# Mutations in a minibinder against lipoate--protein ligase

The target was lipoate--protein ligase from Halobacteria.

Target sequence: MHDSATLKVPNGKLLEVEVTYDERVTDVRVTGDFFLDPPESHAALETALEGHPTDVSRATLVEAIQGVDATLIGFDAGHLADATLEAIQ

Starting binder sequence: NNLKSNPAFARAVLLVKAARFAEYSSDLDKIRDALIELGKRKFPGLSDAEVEKAVDEAIEEWKRRKRAQ

Modelled complex:
């Protein structure tokens, strides 16, 4: 399965998540109106969302995102977790 | 000298970050907004106005260096 969701963060910016999944999330792409510090953490952020079963909880995704050593600019872990779960639906 | 309240140090750091963010976006308005958000987190000793000024100065310096080469 390949699917996506777009979430509008409260200040009007967009966060888009594309997922590839079967029984598990195998590939994730995160795009949108945001920055990461350092920027090379982008791959680690996407990797943190991969490998979970498709029935993964919001709390588990938030914990995985918060484990990435990066500053999220333009969204927070909750926004990304919500967008990811919507894309899996 | 507390560096997290030093405007000149903030400008120097934000210049480095401006150059890095410019590798990933050509939209200066988005870069400015991101640098202000980042600057407020990294330099809690600066007022919002001081952070905004440091960001604007860093972006102008980055533009000047880009034009010089």
């Amino acid at each position: 399965m390949h699917d996506s969701a777009t979430l509008k963060v409260p200040n009007g910016k967009l966060l888009e998540v594309e997922v590839t999944y079967d029984e598990r999330v195998t590939d994730v792409r995160v795009t949108g109106d945001f920055f990461l510090d350092p920027p090379e953490s982008h791959a680690a952020l996407e990797t943190a969302l991969e490998g979970h079963p498709t029935d993964v909880s919001r709390a588990t995704l938030v914990e995985a995102i918060q484990g990435v050593d990066a500053t999220l600019i333009g969204f927070d872990a909750g926004h990304l977790a919500d967008a990811t779960l919507e894309a899996i639906q | 000298n507390n560096l997290k309240s030093n405007p000149a140090f903030a400008r120097a750091v934000l210049l480095v970050k401006a150059a890095r963010f410019a590798e990933y976006s050509s939209d200066l308005d988005k870069i400015r907004d991101a640098l202000i958000e980042l600057g407020k987190r990294k330099f809690p000793g600066l007022s919002d106005a001081e952070v905004e000024k440091a960001v604007d100065e860093a972006i102008e310096e980055w533009k000047r260096r880009k034009r010089a080469q």

All structures and binding effects here were computed rather than measured, and they may be mistaken.

## Trial 1: isoleucine in place of Arg41

Isoleucine in place of Arg41, in the binder's second helix, gave a large predicted gain. Arginine had rested against target Thr71 and hydrogen-bonded to the backbone of target Leu72; isoleucine kept only the Thr71 contact. Elsewhere, binder Glu37 gained a hydrogen bond to the backbone of target Gly74, while binder Lys30 left target Phe35. A compact, branched side chain may have covered Thr71 at less cost than a flexible, charged one. This design became the template.

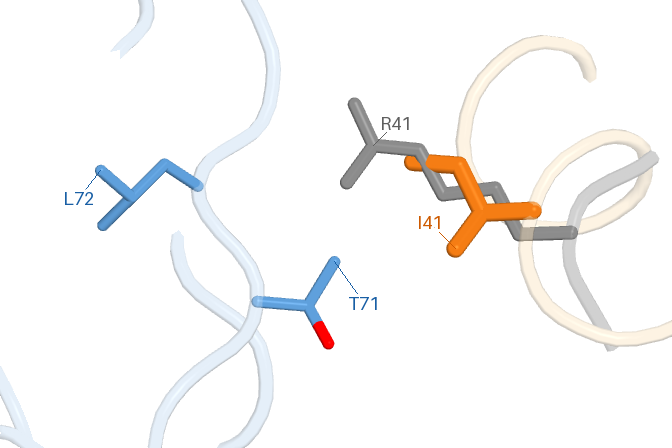
Isoleucine (orange) in place of binder Arg41 (gray), with target Thr71 and Leu72 in blue. The close-ups each come from a single predicted structure, whose polar contacts are dashed; a bond that most other predictions lack is treated as absent in the text.

## Trial 2: proline for Ser25 and Glu37, arginine for Ala34

Prolines in place of loop residue Ser25 and second-helix Glu37, with arginine in place of Ala34, made a far poorer predicted binder. In the template, Ser25 and Ala34 touched target Phe35, and Glu37 met target Ile73 and Gly74. The variant could not be placed reliably. Proline may have disrupted the helix, or arginine crowded Phe35.

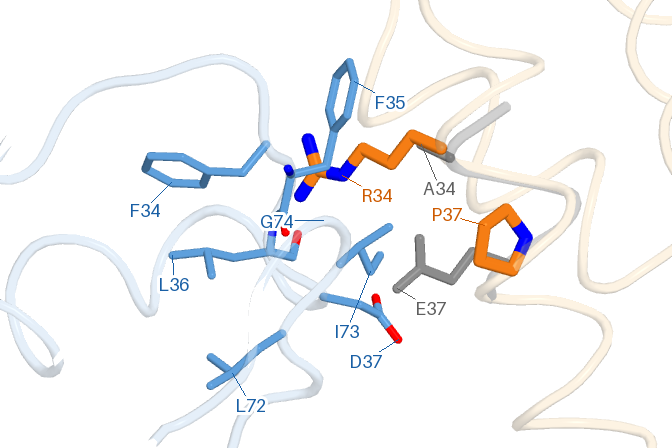
Binder mutations to Arg34 and Pro37, overlaid on the template's pose, with target Phe35, Ile73 and Gly74.

## Trial 3: valine for Phe21 and Tyr24, tryptophan for Ile31

Predicted affinity fell steeply with valines in place of first-helix Phe21 and Tyr24 and tryptophan in place of second-helix Ile31. The original three had together covered target Phe35, Pro39 and Ile73, and no dependable complex emerged without them. Shrinking two rings while enlarging a neighbor probably spoiled the fit to this nonpolar patch.

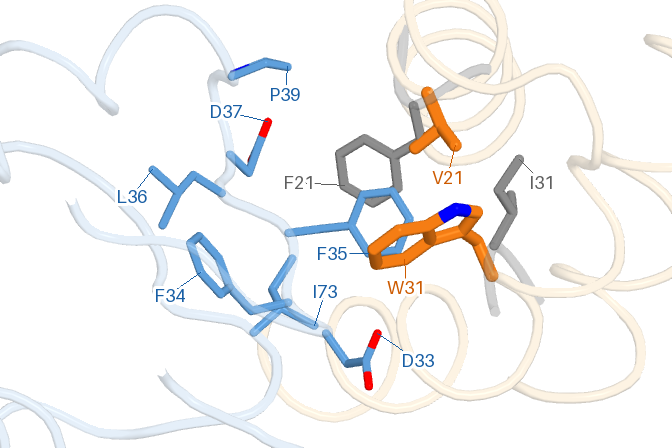
Binder mutations to Trp31 and Val21, overlaid on the template's pose, with target Phe35, Pro39 and Ile73.

## Trial 4: methionine for Arg20, glutamate for Ser25 and Lys30

Methionine in place of first-helix Arg20, with glutamates in place of Ser25 and second-helix Lys30, was computed to be unfavorable. Methionine touched target Pro38 and Pro39 but gave up arginine's salt bridge to target Glu40. Glu30 paired with target Lys13, whereas lysine had paired with target Asp33. Glu25 stayed against target Phe35, which binder Ile31 no longer reached. The new contacts apparently did not repay the losses.

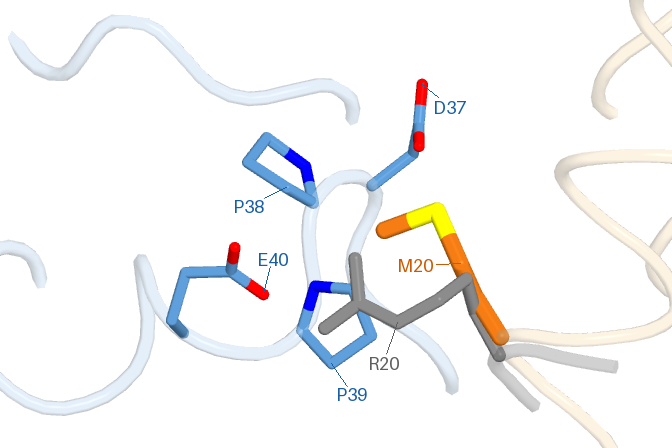
Methionine in place of binder Arg20, with target Asp37, Pro38, Pro39 and Glu40.

## Trial 5: phenylalanine for Glu37, lysine for Leu38, asparagine for Lys42

A second helix with phenylalanine in place of Glu37, lysine in place of Leu38 and asparagine in place of Lys42 was far inferior by the score. Leu38 had nestled among target Asp37, Thr71 and Ile73, and Lys42 had formed a salt bridge with that aspartate. Losing both the nonpolar fit and the charge pair could explain why the binding mode became uncertain.

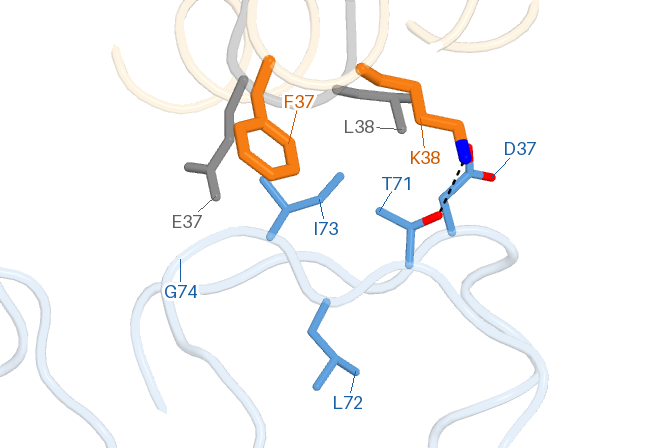
Binder mutations to Lys38 and Phe37, with target Asp37, Thr71, Ile73 and Gly74.

## Trial 6: asparagine in place of Leu38

On its own, asparagine in place of Leu38 caused a large predicted loss. With leucine gone from its seat against target Asp37, Thr71 and Ile73, the binder had no well-defined position. Asparagine is similarly branched but polar, which suggested that the site needed a hydrophobic side chain.

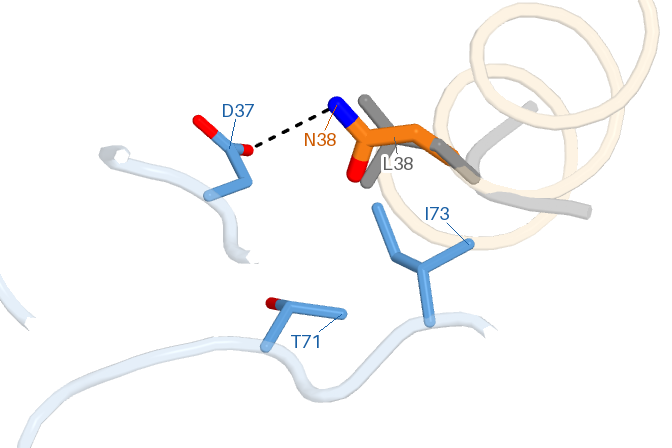
Asparagine in place of binder Leu38, with target Asp37, Thr71 and Ile73.

## Trial 7: asparagine for Phe21, glutamine for Glu37, valine for Leu38

Asparagine in place of Phe21, glutamine in place of Glu37 and valine in place of Leu38 were together computed to be strongly unfavorable. All three original residues had touched target Ile73, and the variant's contacts could not be trusted. Reduced hydrophobic surface at binder positions 21 and 38 seemed a likelier cause than the conservative glutamine, though the trial did not separate them.

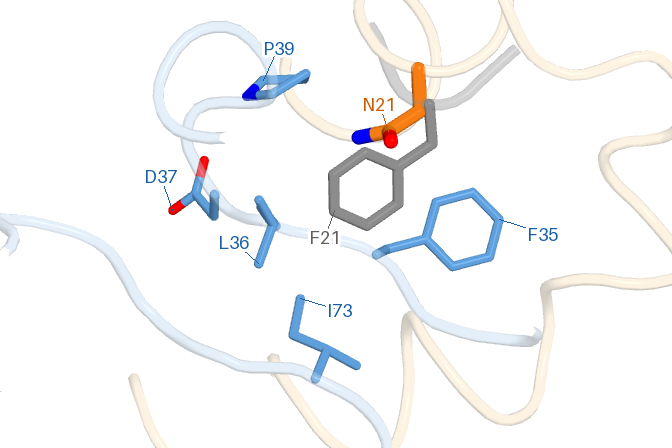
Asparagine in place of binder Phe21, overlaid on the template's pose, with target Phe35, Pro39 and Ile73.

## Trial 8: lysine in place of Arg20

With lysine in place of Arg20, predicted affinity fell. Lysine kept both the contact with target Pro39 and the salt bridge to target Glu40, so the contacts did not explain the loss. Arginine's broad, flat guanidinium group may simply have met the carboxylate with better geometry.

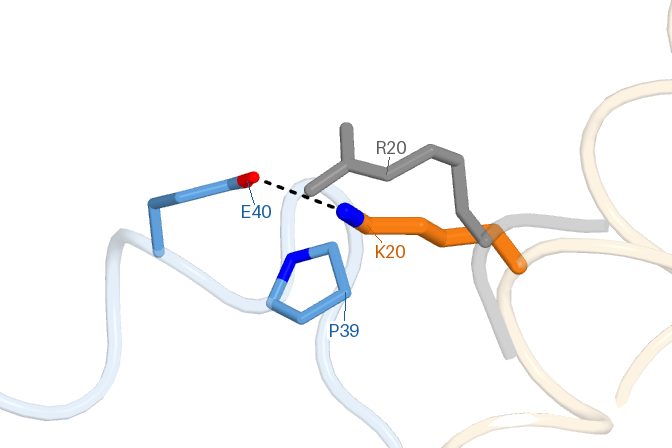
Lysine in place of binder Arg20, with target Pro39 and Glu40.

## Trial 9: tyrosine in place of Leu38

Tyrosine in place of Leu38 produced a much poorer predicted binder. It still touched target Asp37 and Ile73, and even hydrogen-bonded to the aspartate, but it lost target Thr71. Binder Ile31 also came away from target Phe35. The long ring probably fitted too badly for a hydrogen bond to compensate.

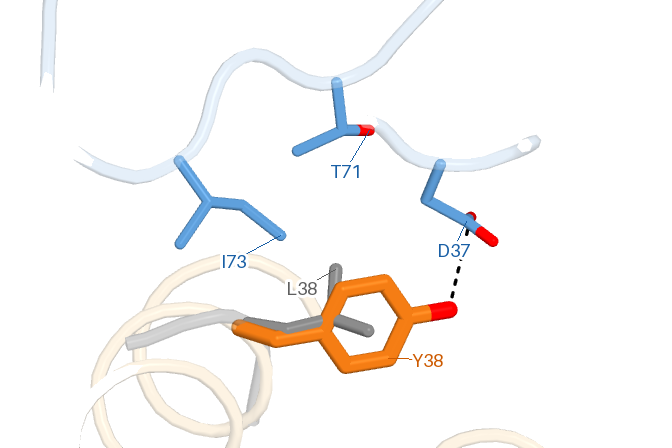
Tyrosine in place of binder Leu38, with target Asp37, Thr71 and Ile73.

## Trial 10: valine for Ile31, isoleucine for Ala34, alanine for Leu38

A large predicted loss followed from valine in place of Ile31, isoleucine in place of Ala34 and alanine in place of Leu38. Along the second helix, the first two positions had contacted target Phe35, and the third target Asp37, Thr71 and Ile73. The face remained nonpolar yet found no convincing placement, suggesting that the distribution of bulk mattered too.

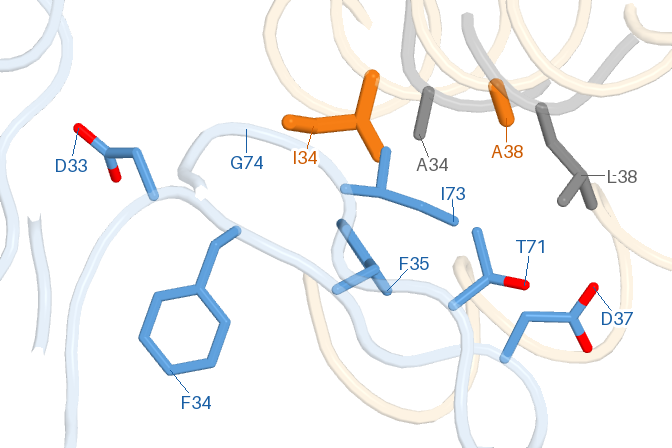
Binder mutations to Ile34 and Ala38, with target Phe35, Asp37, Thr71 and Ile73.

## Trial 11: alanine for Phe21, threonine for Asp33, methionine for Glu37

The binder with alanine in place of Phe21, threonine in place of second-helix Asp33 and methionine in place of Glu37 was far inferior by the score. Its Asp33 had only grazed target Lys13. The unresolved binding mode more plausibly reflected losing the ring against target Phe35 and Ile73, or glutamate's hydrogen bond to target Gly74.

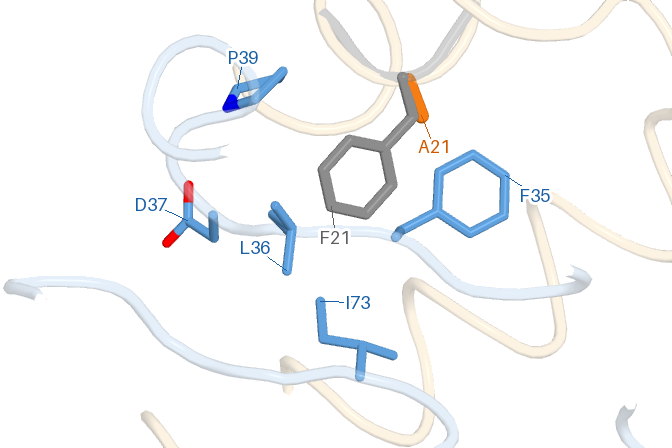
Alanine in place of binder Phe21, overlaid on the template's pose, with target Phe35, Pro39 and Ile73.

## Trial 12: tryptophan in place of Phe21

With tryptophan in place of Phe21, predicted affinity rose. The larger ring kept target Phe35 and Ile73, reached target Leu36 and Pro39, and hydrogen-bonded to the Leu36 backbone. Binder Lys30 regained target Phe35, while binder Glu37 lost its bond to target Gly74. Indole probably suited this strand because it offers both a broad surface and an NH donor, which phenylalanine lacks. Trp21 joined Ile41 in the template.

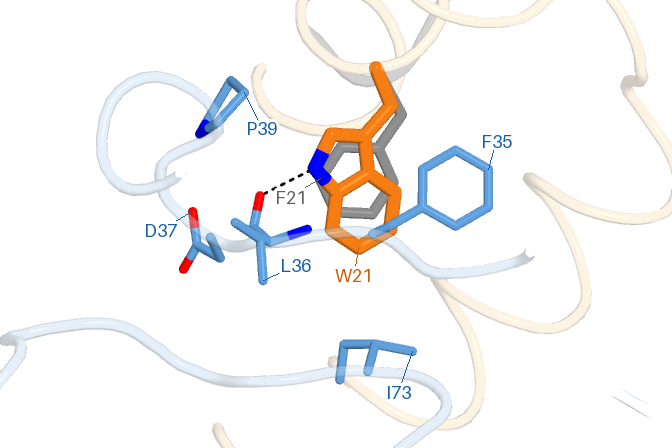
Tryptophan in place of binder Phe21, with target Phe35, Leu36, Pro39 and Ile73.

## Trial 13: leucine for Ala18, histidine for Ser25, glutamine for Glu37

Leucine in place of first-helix Ala18, histidine in place of Ser25 and glutamine in place of Glu37 were together computed to be favorable. Position 18 made no lasting target contact before or after, position 25 stayed against target Phe35, and position 37 against target Ile73. These unchanged partners left the gain unexplained, and no single mutation could be credited. All three entered the template.

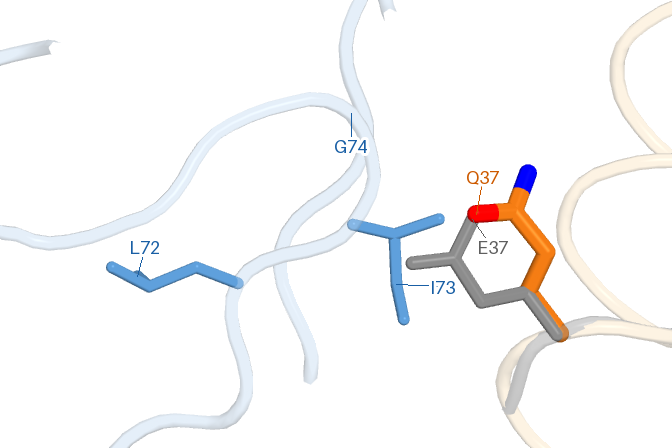
Glutamine in place of binder Glu37, with target Leu72, Ile73 and Gly74.

## Trial 14: leucine in place of Ala34

Leucine in place of Ala34 brought a large predicted loss. Alanine's methyl group had sat against target Phe35, and the leucine variant could not be positioned with any certainty. There was probably no room for more bulk, consistent with the earlier combinations that put arginine or isoleucine here.

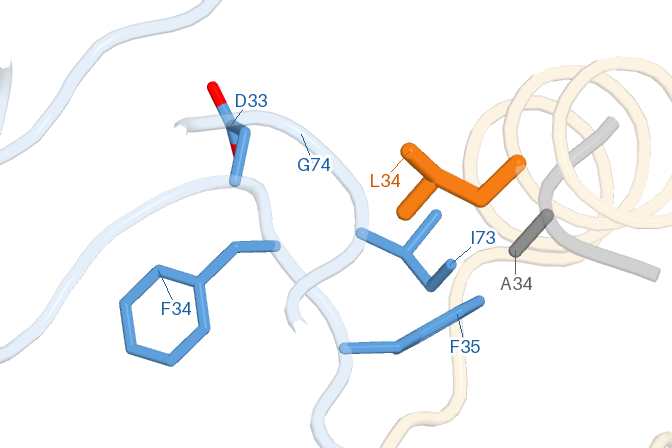
Leucine in place of binder Ala34, with target Phe34, Phe35, Ile73 and Gly74.

## Trial 15: phenylalanine in place of Leu38

Predicted affinity fell sharply with phenylalanine in place of Leu38. The ring kept target Asp37 but lost Thr71 and Ile73. Binder Arg20, Ile41 and Lys42 also lost their respective interactions with target Pro39, Thr71 and Asp37. As with tyrosine, a rigid ring seemed to disturb the interface well beyond its own site, although binder Trp21 recovered a contact with target Ile73 that had lapsed in the template.

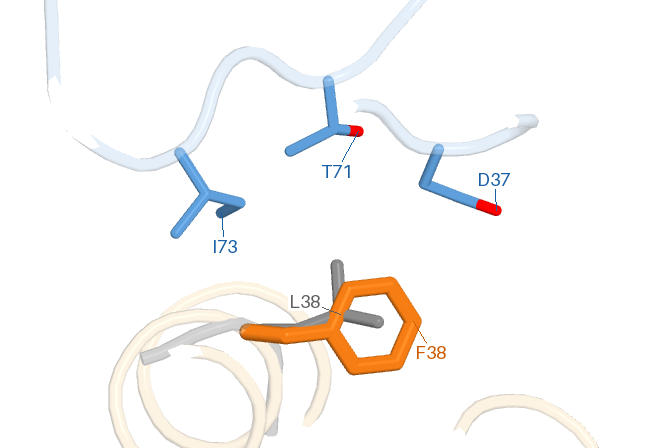
Phenylalanine in place of binder Leu38, with target Asp37, Thr71 and Ile73.

## Trial 16: phenylalanine in place of His25

Phenylalanine in place of His25, in the binder's loop, was inferior by the score. Both rings lay against target Phe35, so the contacts offered no explanation. Histidine's smaller size or its polarity may have suited the loop better.

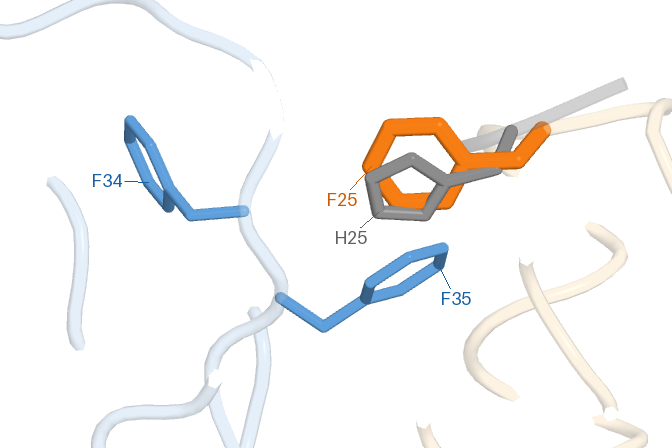
Phenylalanine in place of binder His25, with target Phe34 and Phe35.

## Trial 17: tryptophan in place of Gln37

Tryptophan in place of Gln37 was computed to be strongly unfavorable. It retained target Ile73, which binder Trp21 now also reached, and extended to target Thr71. However, binder Leu38 and Ile41 both lost contact with Thr71, and binder Lys42 lost its hydrogen bond to it. The indole appeared to win its new contact by displacing its neighbors.

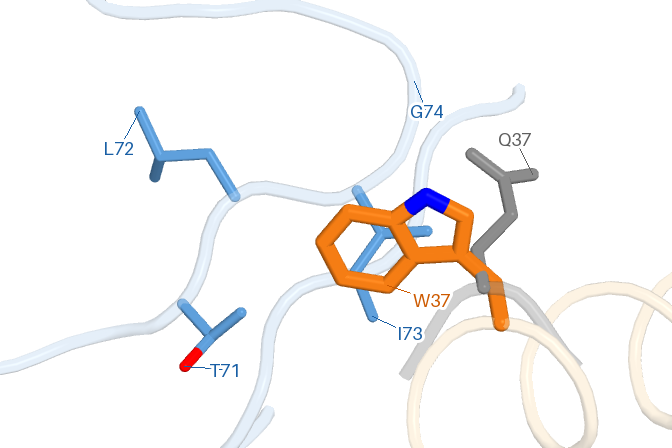
Tryptophan in place of binder Gln37, with target Thr71, Leu72, Ile73 and Gly74.

## Trial 18: glutamate for Arg20, asparagine for Leu38, valine for Ile41

Glutamate in place of Arg20, asparagine in place of Leu38 and valine in place of Ile41 gave a far poorer predicted binder, with no reliable arrangement on the target. Glutamate would be expected to repel target Glu40, arginine's former partner, and valine offered less surface to target Thr71. Asn38 alone had already been very costly and may have sufficed.

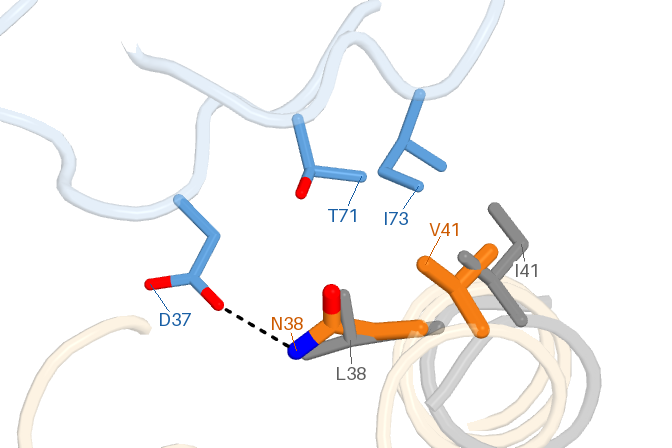
Binder mutations to Asn38 and Val41, with target Asp37, Thr71 and Ile73.

## The final design and what the predictions favored

The best design was the template from trial 13, carrying Leu18, Trp21, His25, Gln37 and Ile41. It was a far better predicted binder than the starting design, with a confidently modelled interface.

Final binder sequence: NNLKSNPAFARAVLLVKLARWAEYHSDLDKIRDALIQLGKIKFPGLSDAEVEKAVDEAIEEWKRRKRAQ

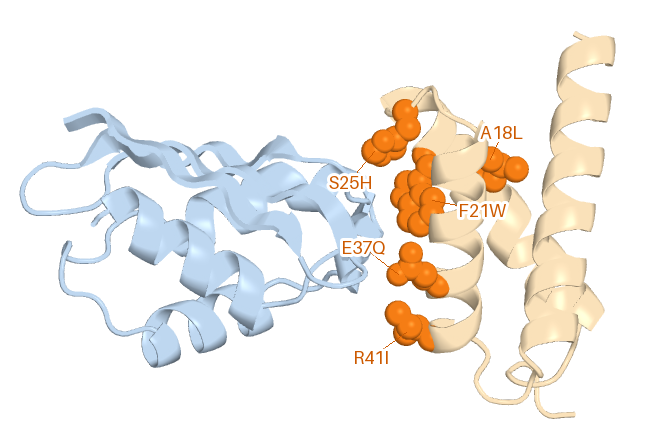
The whole final complex, with the target in pale blue, the binder in pale orange and side chains that differ from the start as orange spheres.

The predictions favored a closely fitted, largely nonpolar surface over target Phe35, Pro39, Thr71 and Ile73. On the binder, that meant tryptophan at 21 to reach the backbone of target Leu36, a small alanine at 34, leucine at 38 and a compact hydrophobe such as isoleucine at 41. Binder Tyr24 covered target Pro39 and binder Ile31 met target Phe35, though neither was tested alone. Histidine was preferred to phenylalanine at 25, and glutamine to tryptophan at 37.

Around this patch, the favored design answered the target's acidic residues with positive charges: binder Lys17 and Lys42 for target Asp37, binder Lys30 for target Asp33, and binder Arg20, in preference to lysine, for target Glu40. The predictions argued against polar or aromatic residues at 38, extra bulk at 34 and, on the evidence of combined mutations only, small residues at 21 or proline within the second helix. They also disfavored gaining a contact at the expense of the neighboring fit.